The target is the sulfur carrier protein ThiS: MAIEVNSTEHKWVENETITQLLARMNYVFPLVVVKIDGAVIPKSSYEKTAVPDGSRVEVIHLISGG

The starting design is an 84-residue minibinder: MEEYLELLGKKDSKRAQDKLANYLKNFAKRHKGSESSIRSIENFPFDKFSAKDIGIIVMNVAEHFGDEKEYEKFLKKLVKEEFN

Structure prediction before any mutation:
Amino acid sequence: MAIEVNSTEHKWVENETITQLLARMNYVFPLVVVKIDGAVIPKSSYEKTAVPDGSRVEVIHLISGG
Amino acid sequence: MEEYLELLGKKDSKRAQDKLANYLKNFAKRHKGSESSIRSIENFPFDKFSAKDIGIIVMNVAEHFGDEKEYEKFLKKLVKEEFN
């Protein structure tokens, strides 16, 4: 069971929220854009939205470090 | 706020997309953002996002800076213009 995060395969964790996924991936920037299967997810939903098994997640930094 | 974003999703016009992108660019300048932050927003690939998606992105930024009421006024006006 897996998810794709920025074109890299990662383990799917049951009931893992977007907030928890960002922490696990060490995404520490204050303003990011999160897309799940092509849909932009509002930040107010990160703590209550579980990442689905087999989903494609894109994390895009709005304020880039690079 | 969510009602206006849903309406934008139904129409998804290029005009609305551009106005939202410009709002975010001006937002960074109004809040005296760093030069790198302003540049990052100016280089953000808005053309790869729908008007609704850009509206959500701007909402996240406005909420971060405590400006959501002013953004809602802008968004209401934008929706009115799109569905006039």

The site combines hydrophobic strand residues of ThiS (Leu31, Val33, Ile60, Leu62 and Ile63) with the loop carrying its Val40 and Pro42. The binder meets this surface with helices 3 and 4 and the loop between them, which supplies its Phe44 and Phe49. All structures and outcomes here are predicted, not measured. Each variant is built on the best design so far, called the working design, and compared with it. Residues below belong to the binder unless assigned to the target.

Does Lys25→Arg strengthen the binder's predicted hold on the target?

No, predicted binding stays roughly where it was, so the swap is dropped. Both side chains are positively charged, and neither makes lasting contact with the target from this position in helix 2.

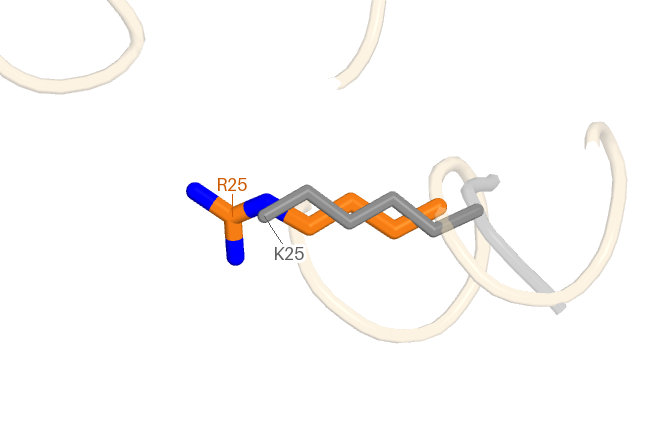
Lys25→Arg, with the old side chain gray and the new one orange; target residues, blue in close-ups, are too distant to appear here. The close-ups each come from a single predicted structure, whose polar contacts are dashed; the description keeps to bonds found in a majority of the models.

Does Lys19→Arg/Ser37→Asp/Asp53→Asn/Glu68→Ser improve modelled recognition of the target?

Yes, modelled recognition improves, and this becomes the working design. In helix 3, Asp37 keeps serine's contact with target Ile63 and adds hydrogen bonds to target Ser64. In helix 4, Asn53 still rests on target Val40 but now hydrogen-bonds to the backbone of target Gly38 and Val40, plausibly because its amide can donate hydrogen bonds where aspartate cannot. Positions 19 and 68 make no lasting target contact, though no swap is tested alone.

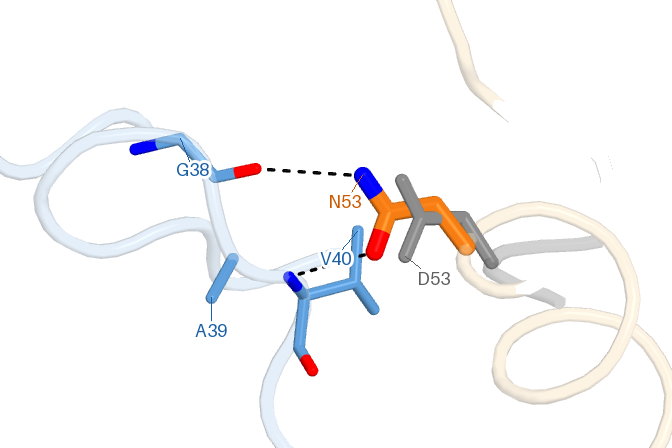
Asp53→Asn beside target Gly38, Ala39 and Val40.

Is the Phe44→Ala/His64→Met variant predicted to bind more tightly than the working design?

No; predicted binding is far weaker, with no reliable placement on the target. Phe44 ordinarily lies against target Val33 and Leu62, and His64 against target Leu31. Removing the phenyl ring probably leaves a hydrophobic gap, but the methionine may also contribute.

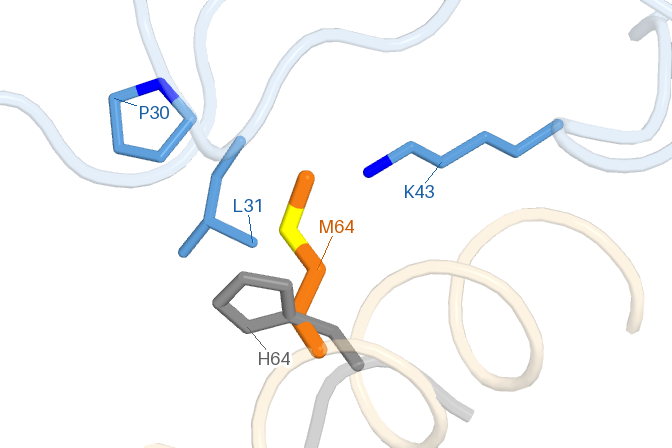
His64→Met with target Pro30, Leu31 and Lys43.

Can Phe44→Glu/Phe49→Trp be regarded as beneficial for predicted engagement?

No, it is computed to be highly detrimental, and the docking becomes uncertain. Glutamate brings a charge to a position facing target Val33 and Leu62, while tryptophan enlarges a ring fitted against target Val40 and Ile60. Either could unsettle the binder's loop.

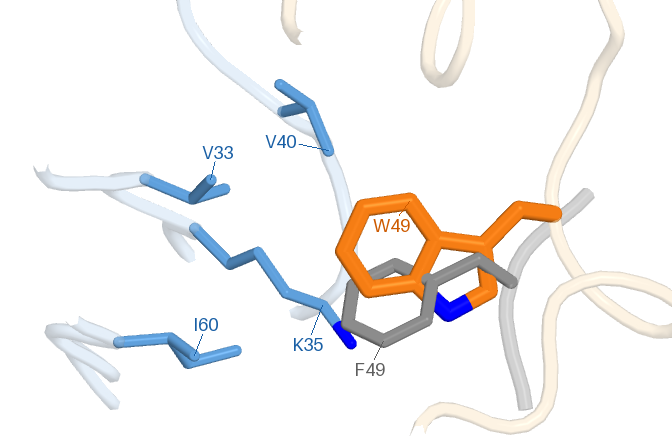
Phe49→Trp among target Val33, Lys35, Val40 and Ile60.

With Val61→Ile/His64→Ile, would the binder be expected to hold on more firmly?

No, the expected hold is much less firm, and no dependable complex emerges. Both original residues touch target Leu31 from helix 4. The isoleucines may fit poorly there despite being hydrophobic, but there are no new contacts to judge by.

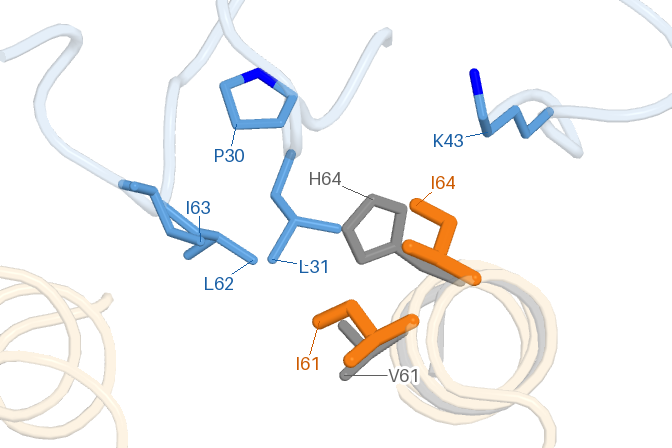
Val61→Ile/His64→Ile near target Leu31, Leu62 and Ile63.

Does Asn53→Tyr/His64→Val strengthen the modelled grip on ThiS?

No, modelled binding gets far weaker, leaving the binder's position unresolved. Tyrosine removes the amide that bonds to the backbone of target Gly38 and Val40, and valine shortens the side chain reaching target Leu31. Their effects cannot be separated.

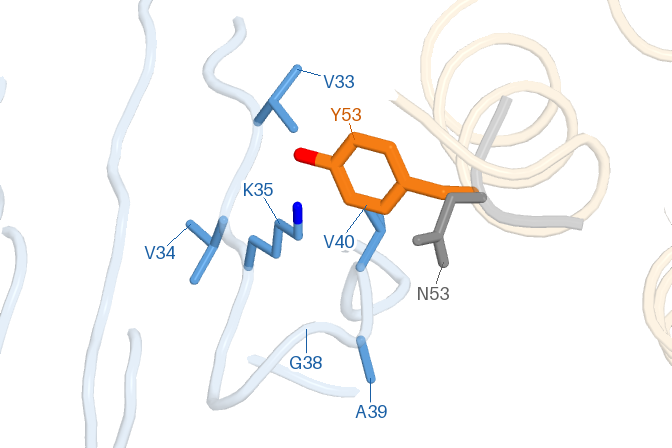
Asn53→Tyr, overlaid on the earlier design's pose, near target Lys35, Gly38 and Val40.

Does Asn60→Met confer better predicted recognition?

Yes, predicted recognition improves, and Met60 joins the working design. Asn60, in helix 4, touches target Pro42 and Lys43 and hydrogen-bonds to the latter's backbone. Methionine gives up that bond but keeps both neighbours and reaches target Leu31 and Val33, suggesting that flexible hydrophobic packing is worth more here. Elsewhere, Ser36 and the Lys48 backbone gain hydrogen bonds to target Ser64 and Lys35 respectively, while His64 loses its packing against target Leu31.

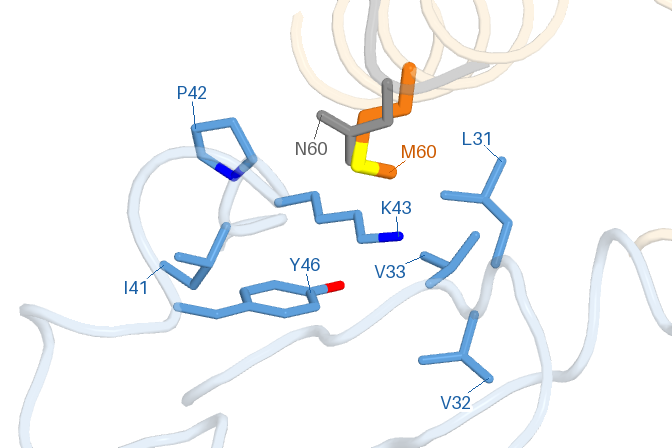
Asn60→Met among target Leu31, Val33, Pro42 and Lys43.

Is the Asp37→Ser/Asn53→Asp variant computed to bind more tightly than the working design?

No; computed binding is weaker. Restoring these starting residues removes the hydrogen bonds from position 37 to target Ser64 and from position 53 to target Gly38 and Val40. New backbone bonds to target Leu62 and Gly66 apparently do not compensate, which supports a role for at least one of the two side chains.

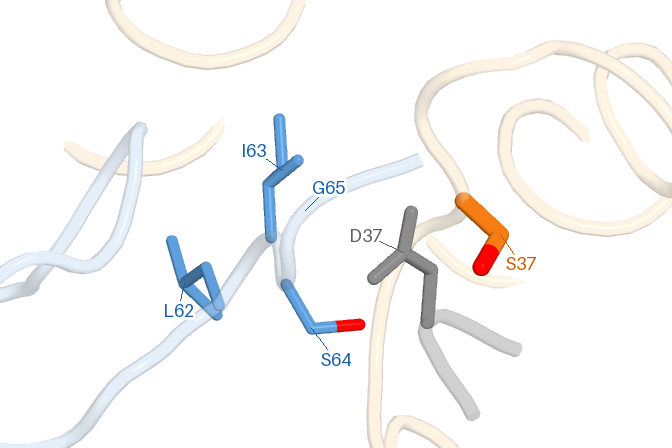
Asp37→Ser beside target Leu62, Ile63 and Ser64.

Can Asn22→Ala/Arg39→Glu/Asn53→Glu/Met60→Asn be considered beneficial for modelled engagement?

No, it is predicted to be strongly detrimental. Glu53 touches target Val40 without asparagine's hydrogen bonds, and Asn60 regains its bond to target Lys43 but gives up target Leu31, Val33 and Pro42. These losses seem likelier causes than positions 22 and 39, which have no lasting target contact before or after.

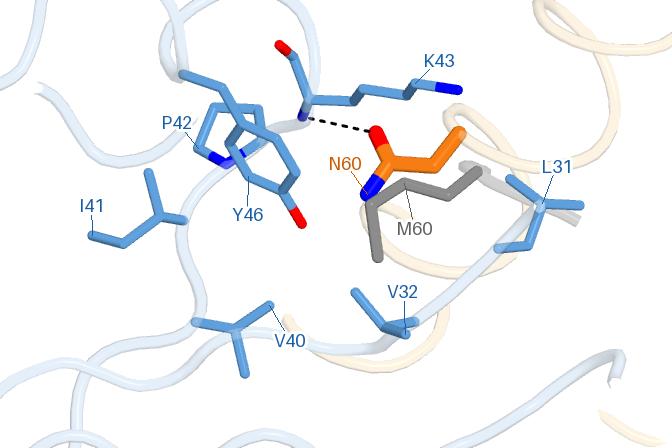
Met60→Asn with target Leu31, Pro42 and Lys43.

Would Ser40→Asp/Met60→Phe give the binder a firmer predicted hold?

No, the predicted hold is far looser, with no trustworthy bound arrangement. Ser40, in helix 3, only grazes target His61 and Leu62, whereas Met60 nestles among target Leu31, Val33, Pro42 and Lys43. A rigid ring may not fit where methionine bends, though this variant cannot distinguish that from an effect of the new charge.

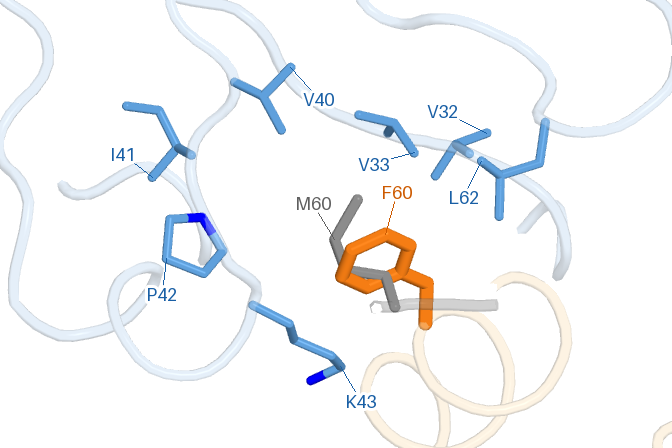
Met60→Phe near target Val33, Pro42 and Lys43.

Does Asp37→Phe/His64→Leu strengthen computed binding?

No, computed binding stays about level, and the working design is unchanged. Phe37 keeps the contact with target Ile63 but loses the hydrogen bonds to target Ser64, while Leu64 settles against target Leu31, which histidine only brushes. Either those bonds are dispensable or the new packing offsets their loss.

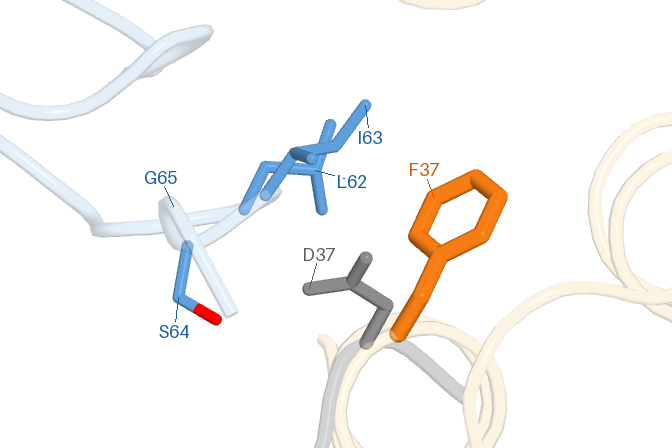
Asp37→Phe beside target Ile63 and Ser64.

Does Ser34→Ala/Lys48→Tyr/Ile57→Met/Phe65→Met improve predicted recognition?

No, predicted recognition worsens greatly, and the binder cannot be placed with confidence. The swaps replace Ile57, which sits on target Val33 and Val40, and Phe65, which covers target Ile63. They also remove the charge behind Lys48's salt bridge with target Glu58. Any of these could matter, while Ser34 only skims target Gly66.

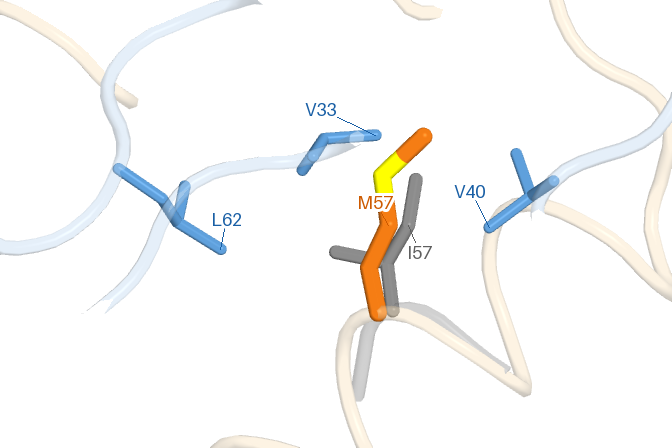
Ile57→Met, overlaid on the earlier design's pose, with target Val33, Val40 and Leu62.

Is the Phe49→Trp/Asn53→Ile/Met60→Trp/His64→Phe variant expected to bind more tightly than the working design?

No; expected binding is much weaker, and the complex is poorly defined. The tryptophans add bulk at positions already fitted against the target, and isoleucine's side chain cannot hydrogen-bond to target Gly38 or Val40. Crowding and lost polar contacts are both plausible causes.

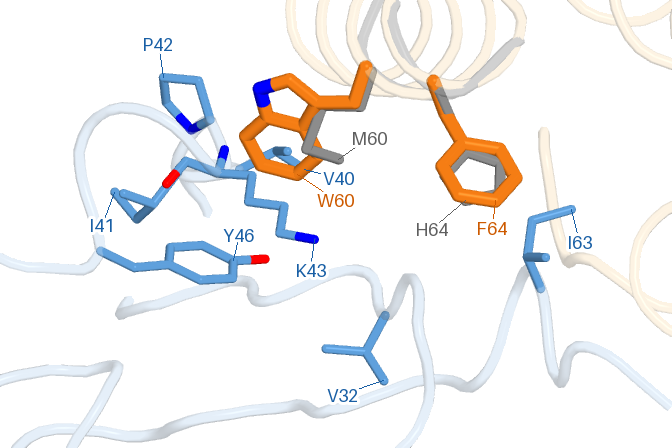
Met60→Trp/His64→Phe, overlaid on the earlier design's pose, near target Pro42, Lys43 and Ile63.

Can Leu24→Ala/Ser40→Asp be regarded as beneficial for computed engagement?

Yes, it is predicted to be highly beneficial, and both swaps enter the working design. Where serine hardly meets the target, Asp40 lies against target Ile63 and hydrogen-bonds to the backbone and side chain of target Ser64, a good match for a carboxylate. Ser36 and Asp37 give up contacts in that region, while Ile41, Ile57 and His64 gain packing.

Position 24, in helix 2, makes no lasting target contact but could act indirectly, so the credit stays with the pair. The result does point toward Phe60 as the difficulty in Ser40→Asp/Met60→Phe.

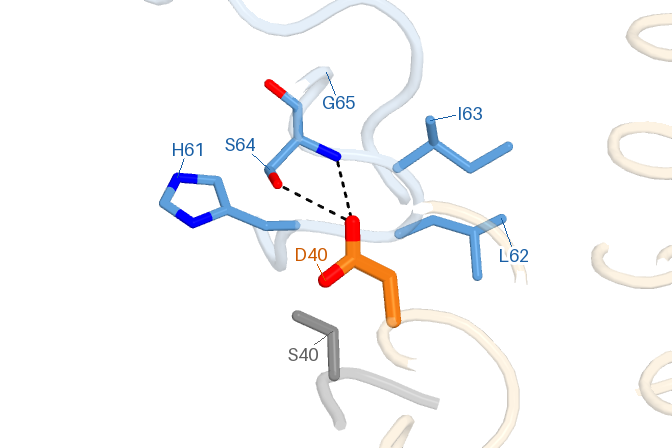
Ser40→Asp alongside target Leu62, Ile63 and Ser64.

With Asp40→Gln/Asn53→Tyr, would the modelled binder hold on more firmly?

No, the modelled hold is much less firm. Gln40 still bonds to the backbone of target Ser64 but loses the bond to its side chain and the packing against target Ile63. Tyr53 leans on target Ala39 and Val40 without asparagine's hydrogen bonds. Disturbing both polar attachments probably explains the drop.

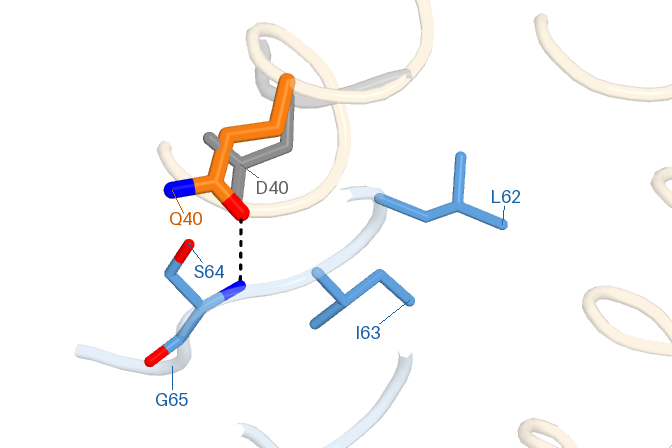
Asp40→Gln beside target Ile63 and Ser64.

Does Ile56→Arg strengthen the predicted hold on the target?

No, predicted binding gets far weaker. Ile56, in helix 4, covers target Val40 and Pro42. Arginine trades that packing for a hydrogen bond to the backbone of target Val40, and Met60 also loses touch with target Pro42. A long, charged side chain appears ill suited to this nonpolar patch.

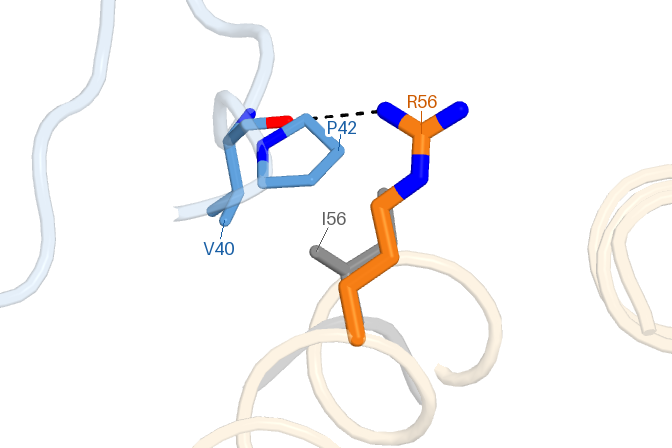
Ile56→Arg with target Val40 and Pro42.

Does Asn53→Phe confer improved recognition in the modelled complex?

No, modelled recognition worsens. The ring rests on target Ala39 and Val40 but cannot bond to the loop's backbone, and Ile57 loses its contact with target Val40. This single swap suggests that hydrogen bonding serves position 53 better than added hydrophobic surface.

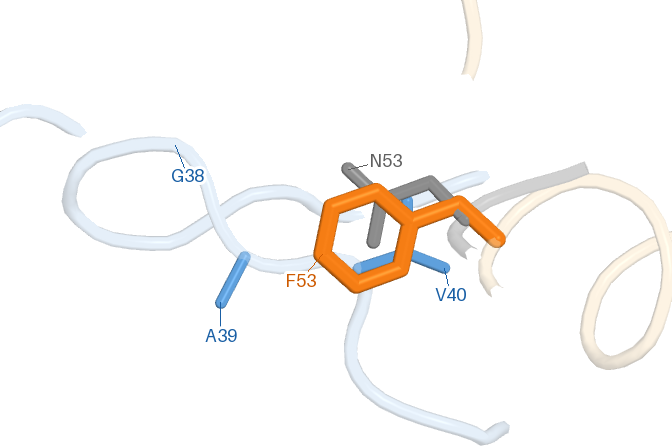
Asn53→Phe beside target Gly38, Ala39 and Val40.

Is the Asp37→Asn/Ile41→Tyr variant predicted to bind more tightly than the working design?

No; predicted binding is far weaker. Asn37 gains a backbone bond to target Ser64, position 41 moves from target Ile63 to Leu62, and Arg39 picks up target His61 and Leu62. Meanwhile Asp40 loses its contacts with target Ile63 and Ser64, so the rearrangement along helix 3 seems to cost more than it adds.

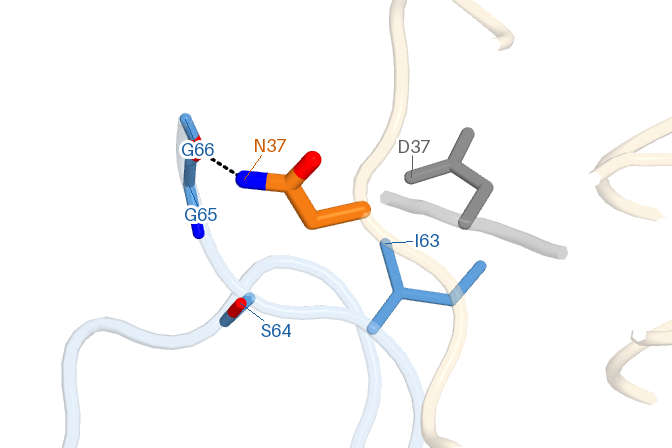
Asp37→Asn near target Ile63, Ser64 and Gly65.

Can Ser36→Ala/Asn53→Ser be counted as beneficial for predicted engagement?

No, it is computed to be detrimental. Ala36 rests on target Gly66, which serine only brushes. Ser53 keeps contact with target Val40 but lacks asparagine's hydrogen bonds, perhaps because it is too short, and Ile57 slips off target Val40. A contribution from Ala36 cannot be excluded.

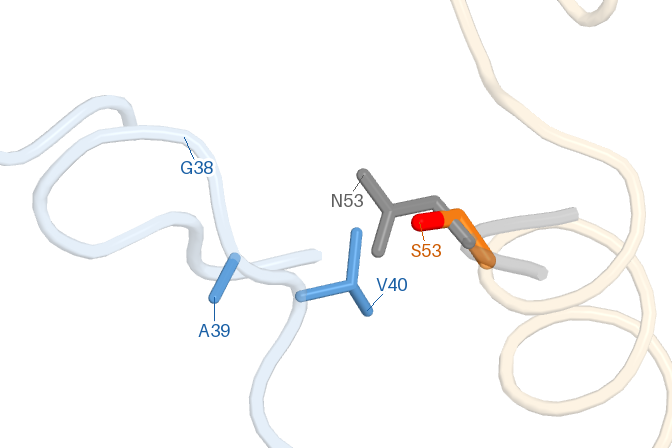
Asn53→Ser with target Gly38, Ala39 and Val40.

The best design overall, predicted to bind far better than the start, carries Lys19→Arg/Leu24→Ala/Ser37→Asp/Ser40→Asp/Asp53→Asn/Asn60→Met/Glu68→Ser: MEEYLELLGKKDSKRAQDRLANYAKNFAKRHKGSESDIRDIENFPFDKFSAKNIGIIVMMVAEHFGDSKEYEKFLKKLVKEEFN

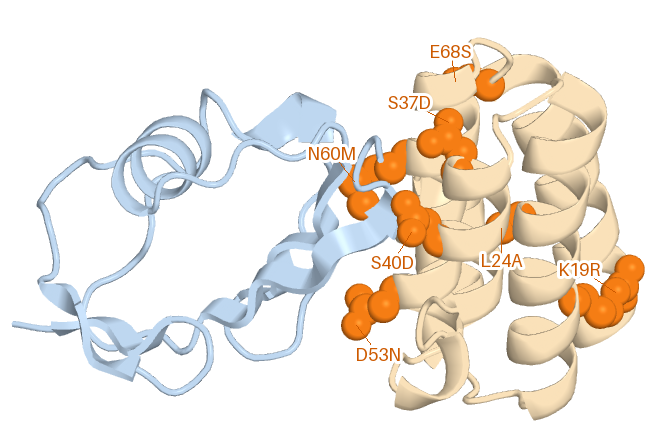
The whole final complex, with the target pale blue, the binder pale orange and the side chains that differ from the start as orange spheres.

What does ThiS want from a binder?

The predictions favor a closely fitted hydrophobic centre. Phe44, Phe49 and Ile57 together cover target Val33, Val40, Ile60 and Leu62, with Ile41, Val61, His64 and Phe65 extending the packing, although these positions are only varied alongside others. Single swaps support a nonpolar isoleucine over arginine at 56, against target Val40 and Pro42, and methionine over asparagine at 60, reaching target Leu31 and Val33.

Around that centre, they favor short polar side chains matched to the target's loops: Asn53 for the backbone of target Gly38 and Val40, and Asp40, introduced together with Ala24, for target Ser64. Position 37 appears more tolerant.

The predictions argue against placing charge on the hydrophobic patch or giving up the amide at 53. Less certainly, since the swaps come in combinations, they also disfavor shrinking Phe44 or putting bulkier aromatics at 41, 49 and 60.